# Editing a minibinder against a MaoC family dehydratase

The binder covers a surface of a Hyphomicrobiales MaoC family dehydratase where an exposed strand edge lies beside helices and a loop. This patch offers backbone groups for hydrogen bonding and a mix of hydrophobic and charged side chains.

Target sequence: MTQPLYTFEDFRPGDVAEYGGLVVDRDEMVEFAKEYDPQPMHVSEKAAHGSMLGELIGSGWYTTGLLMRMNCDAFLIDSTSMGAPGVDSVEWRQPVRAGDRLRVRREVISARRSLSRSDVGIVKFVFDVLNQHDAVVMRQVGSIMFGRRREAA

Starting binder, 91 residues: GVQVVELVARDDEGREVLRVELEVSNPEAYRFLKRQARWLERYAGAEAQLELLLRILRRLHRWFPDVNPAEQERAVEEALREVRRARRAAQ

All structures and outcomes described here are computed predictions, and none comes from an experiment. Edits always refer to binder residues, and each variant is compared with the template, the best design so far.

## Arg42 to Tyr and Arg62 to Met

What happens when Arg42 in helix 1 becomes Tyr and Arg62 in helix 2 becomes Met? The predicted effect is strongly negative. In the template, these arginines form salt bridges with target Glu28 and Asp78, respectively, and hydrogen-bond to the target backbone. Neutral replacements cannot keep those bridges, a plausible cause, although the variant yields no reliable complex to inspect.

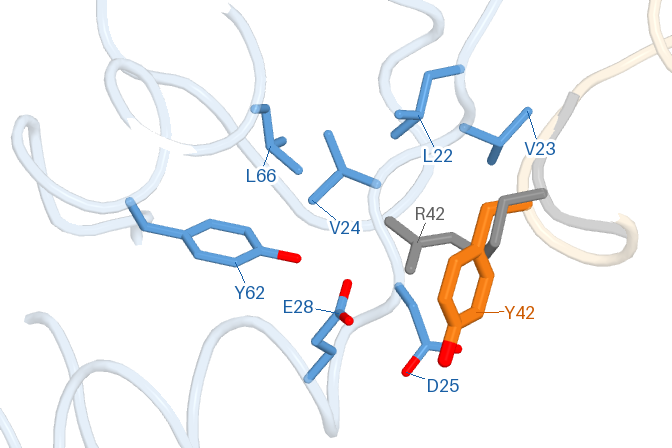
Arg42 to Tyr near target Val23, Asp25 and Glu28, with the old side chain gray, the new one orange and target residues blue. The close-ups each come from a single predicted structure, whose polar contacts are dashed; the description keeps to bonds found in a majority of the models.

## Asp12 to Ser and Arg58 to His

Does it matter if loop residue Asp12 becomes Ser and Arg58 in helix 2 becomes His? The variant comes out about level, and the template stays. Asp12's salt bridge to target Arg101 goes, as does Arg58's glancing contact with target Met1. Binder Arg38 gains a bridge to target Glu28, which may compensate.

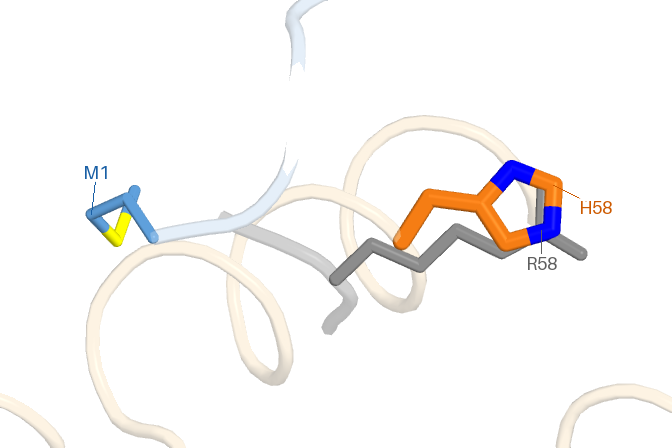
Arg58 to His beside target Met1.

## Arg55 to Ile

How does editing Arg55 to Ile, in helix 2, play out? It falls far behind in the prediction. Arg55 pairs with target Asp78, and with isoleucine the binder has no dependable placement. A short hydrophobic branch probably suits this acidic neighborhood poorly.

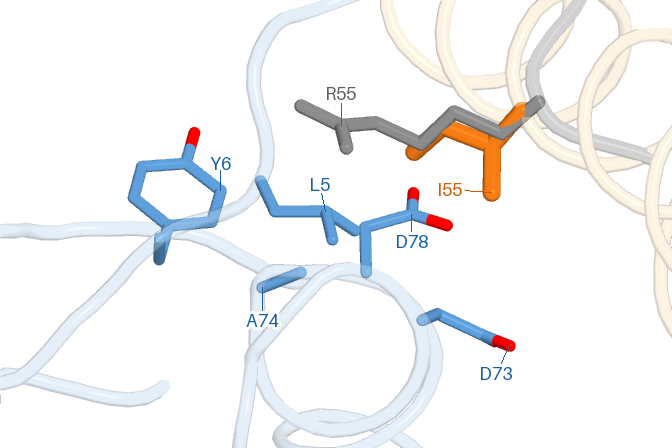
Arg55 to Ile near target Asp73, Ala74 and Asp78.

## Arg42 to Tyr and Leu52 to Phe

What comes of combining Arg42 to Tyr with Leu52 to Phe in helix 2? The predicted effect is negative. Tyrosine gives up the charge that pairs with target Glu28, while phenylalanine may crowd the spot where leucine rests against target Asp73. The docking is too uncertain to confirm either explanation.

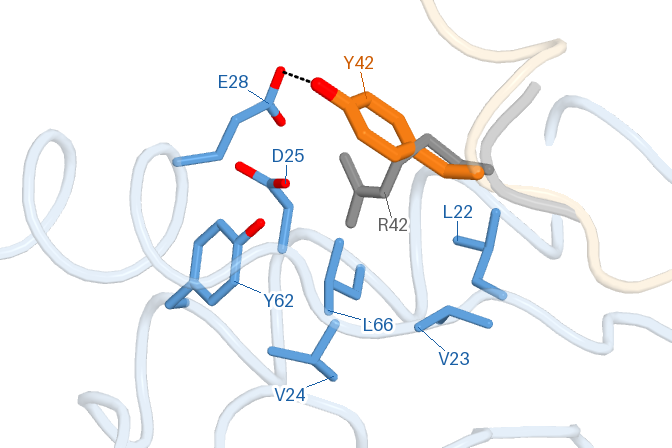
Arg42 to Tyr among target Leu22, Val23 and Glu28.

## Ala44 to Glu and Leu52 to Gly

And if loop residue Ala44 becomes Glu while Leu52 becomes Gly? This variant lands far behind in the prediction. Ala44 makes a backbone hydrogen bond with target Gly21 and lies against target Arg101. Glutamate might seem a natural partner for that arginine, but no trustworthy arrangement emerges. Glycine removes the side chain that meets target Asp73 and may loosen helix 2, so either edit could be responsible.

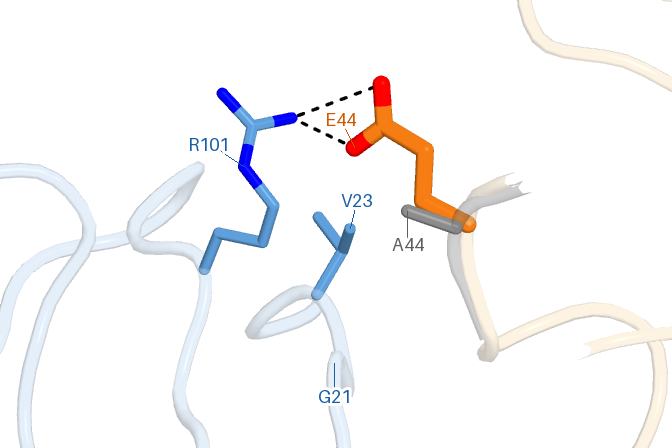
Ala44 to Glu near target Gly21, Val23 and Arg101.

## Ala44 to Trp

What does Ala44 to Trp do alone? Its predicted effect is positive, and the variant becomes the template. The backbone bond to target Gly21 survives, and the indole reaches target Val23 as well as Arg101. That broader packing apparently outweighs the loss of binder Asp12's salt bridge to the same arginine.

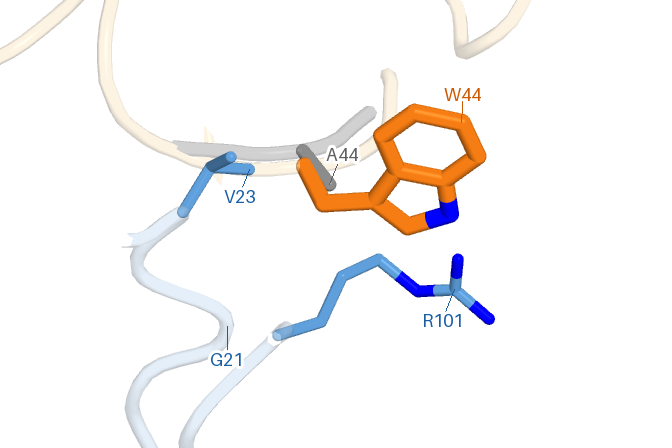
Ala44 to Trp near target Gly21, Val23 and Arg101.

## Arg59 to Phe

How does helix 2 take Arg59 to Phe? The predicted effect is roughly neutral, leaving the template unchanged. Phenylalanine still leans on target Ile77 but forfeits a salt bridge to target Asp78 and a hydrogen bond to the backbone of target Asp73. Binder Trp63 also leaves target Ile77. New packing by binder Trp39 and Tyr43, on target Glu28 and Met70 respectively, may balance these losses.

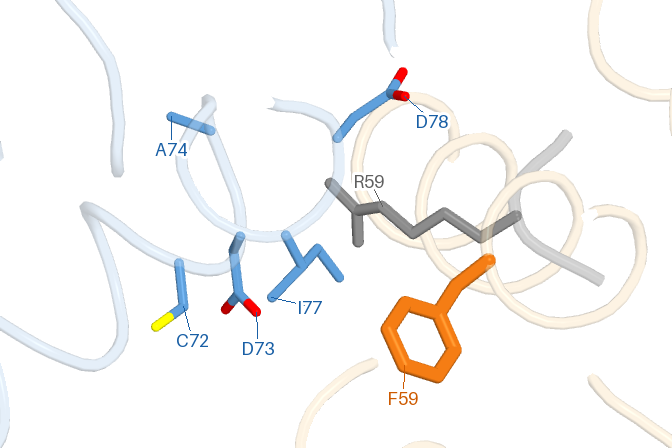
Arg59 to Phe beside target Asp73, Ile77 and Asp78.

## Arg58 to Asn and Arg59 to Glu

Where do Arg58 to Asn and Arg59 to Glu leave the design? It comes out behind in the prediction. Position 58 loses its packing against target Gln3, and position 59 keeps only its contact with target Ile77. Since phenylalanine sheds the same polar bonds at 59 without evident cost, the trouble may be the new negative charge near target Asp73 and Asp78, though Asn58 could contribute.

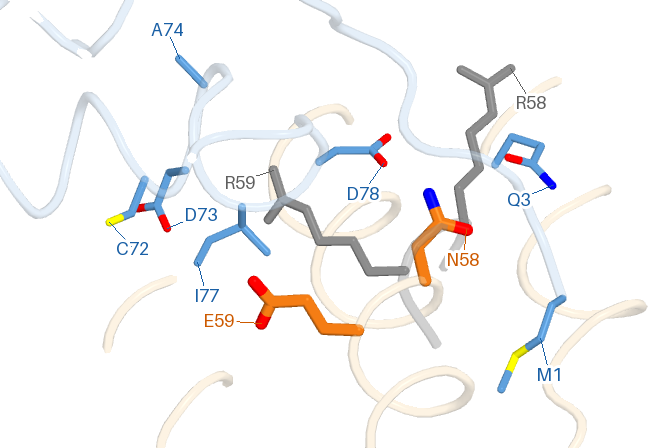
Arg58 to Asn and Arg59 to Glu near target Gln3, Asp73, Ile77 and Asp78.

## Leu52 to Lys and Arg62 to Gln

What follows from Leu52 to Lys together with Arg62 to Gln? A large negative effect is predicted, with no convincing fit to the target. Lysine could in principle pair with target Asp73, where leucine sits, but glutamine cannot reproduce Arg62's salt bridge to target Asp78. Their effects cannot be separated here.

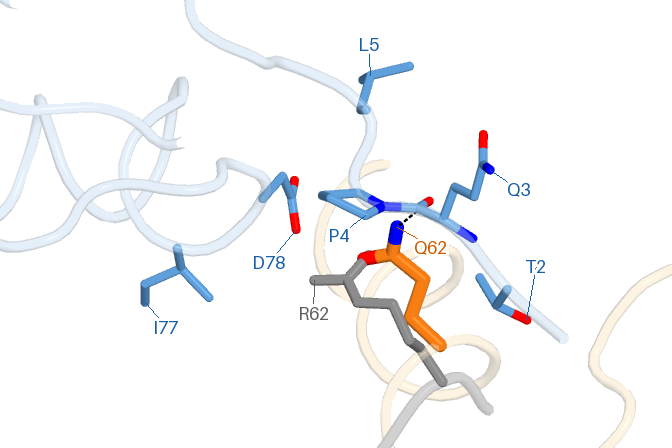
Arg62 to Gln near target Thr2, Ile77 and Asp78.

## Ala37 to Gly and Trp44 to Ala

How does the design fare with Ala37 to Gly in helix 1 and Trp44 to Ala? It drops behind in the prediction. Position 37 has no lasting target contact either way. Alanine at 44 loses target Val23, although binder Asp12 regains its bridge to target Arg101. This fits a benefit from the large ring, but glycine may also weaken the helix.

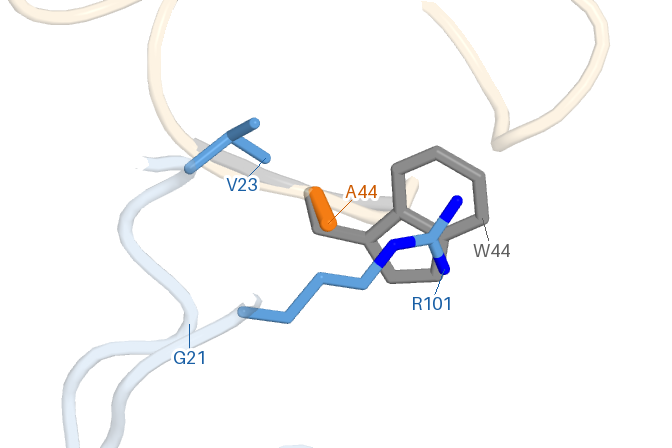
Trp44 to Ala beside target Gly21, Val23 and Arg101.

## Tyr43 to Ala

What is the result of editing loop residue Tyr43 to Ala? The predicted effect is sharply negative. Tyrosine spans target Gly20, Gly21, Leu22 and Asp73, hydrogen-bonding to the last. A methyl group can supply neither that reach nor that bond, which probably explains why no well-defined complex is found.

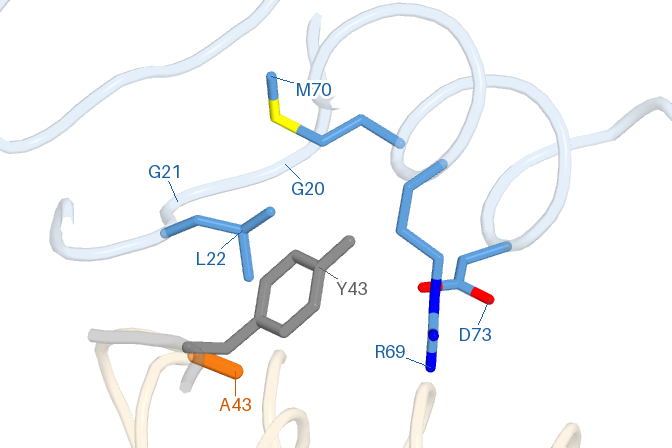
Tyr43 to Ala among target Gly20, Gly21, Leu22 and Asp73.

## Arg42 to Met and Trp44 to Tyr

How do Arg42 to Met and Trp44 to Tyr compare with the template? Together they come out behind in the prediction. Tyrosine keeps tryptophan's partners, and methionine keeps the backbone pairing with target Val23. However, arginine's additional hydrogen bond to that valine and its bridge to target Glu28 disappear. Those losses are a likely cause, though helix 2 contacts also shift, with binder Arg59 moving its bridge from target Asp78 to Asp73 and nearing the like-charged target Arg69.

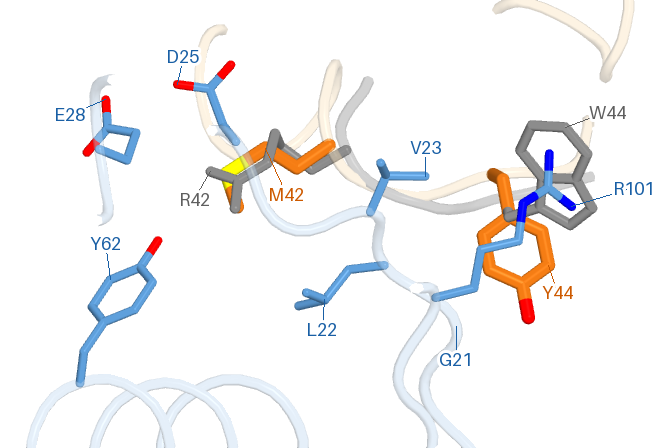
Arg42 to Met and Trp44 to Tyr near target Val23, Glu28 and Arg101.

## Trp44 to Ala and Glu77 to Arg

What if Trp44 to Ala accompanies Glu77 to Arg in helix 3? The effect is negative in the prediction. Binder position 77 makes no stable target contact before or after, while position 44 again loses target Val23. The missing ring is the simpler explanation.

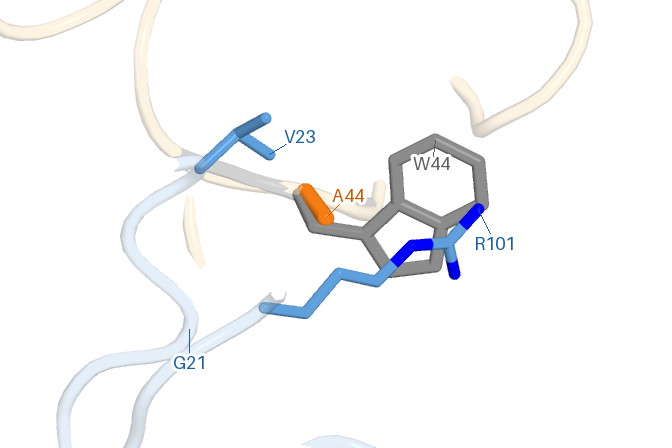
Trp44 to Ala with target Gly21, Val23 and Arg101.

## Arg58 to Met and Arg62 to Met

What changes when Arg58 and Arg62 both become Met? The prediction puts this variant far behind. Neither methionine holds on to the target, so the packing on target Gln3, the hydrogen bond to target Ile77's backbone and the bridge to target Asp78 all vanish. Histidine is tolerated at 58 in an earlier variant, making position 62 the stronger suspect.

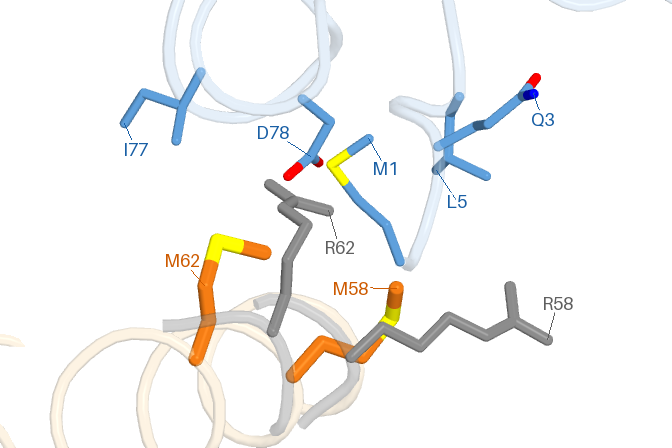
Arg58 to Met and Arg62 to Met near target Gln3, Ile77 and Asp78.

## Arg55 to Lys and Trp63 to Arg

How does helix 2 respond to Arg55 to Lys and Trp63 to Arg? The variant comes out ahead in the prediction, and both edits enter the template. Arg55 only grazes the target in the outgoing template, whereas lysine hydrogen-bonds to the backbone of target Ala74. Unlike isoleucine, it also preserves the positive charge. Arg63 gives up tryptophan's packing on target Ile77, so the contacts suggest no benefit from that edit, but neither is tested alone.

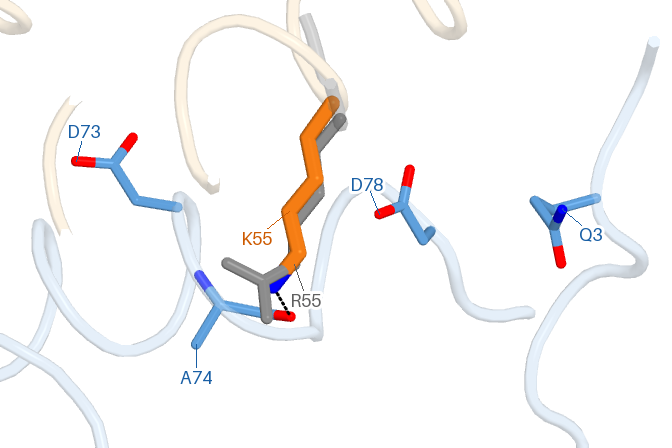
Arg55 to Lys near target Asp73, Ala74 and Asp78.

## Ala48 to Tyr and Arg59 to Phe

What do Ala48 to Tyr and Arg59 to Phe, both in helix 2, do together? The predicted effect is positive, and both are carried forward. Where alanine just brushes target Gly20, tyrosine lies against target Tyr19 and Gly20 and hydrogen-bonds to the glycine's backbone. Phe59 loses arginine's polar bonds but still covers target Ile77 and Asp78. Binder Gln36 and Lys55 gain hydrogen bonds to target Asp73 and Tyr6, respectively. Phe59 alone is neutral on an earlier template, so Tyr48 may drive the gain, though the two could cooperate.

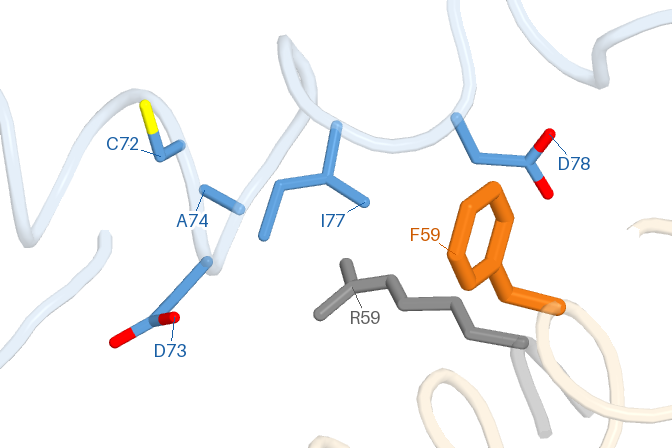
Arg59 to Phe with target Asp73, Ile77 and Asp78.

## Ala44 to Trp, Ala48 to Tyr, Arg55 to Lys, Arg59 to Phe and Trp63 to Arg

The best design overall carries these five edits and comes out far ahead of the start in the prediction, with a confidently modelled interface.

Final sequence: GVQVVELVARDDEGREVLRVELEVSNPEAYRFLKRQARWLERYWGAEYQLELLLKILRFLHRRFPDVNPAEQERAVEEALREVRRARRAAQ

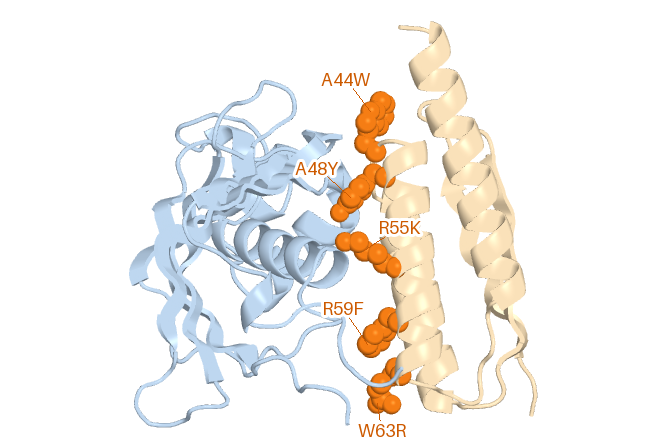
The whole final complex, with the target pale blue, the binder pale orange and side chains that differ from the start as orange spheres.

## What this target wants from a binder

Along the target's strand edge, the predictions favor aromatic binder residues: Tyr43 reaching from target Gly20 to Asp73, Trp44 against target Arg101, and probably Tyr48 beside target Tyr19. The backbones of binder positions 42 and 44 pair with target Val23 and Gly21, and arginine at 42 adds a bridge to target Glu28. Binder Trp39 covers target Leu22 and Leu66, and binder Gln36 bonds to target Arg69, though neither is ever edited.

Near target Asp73 and Asp78, the predictions favor long, positively charged side chains at binder positions 55 and 62, with leucine retained at 52. Position 59 accepts arginine or phenylalanine, and position 63 need not be aromatic. They disfavor alanine at 43 or 44 and isoleucine at 55. Less certainly, because the evidence comes from paired edits, they also argue against neutral residues at 42 or 62 and an acidic one at 59.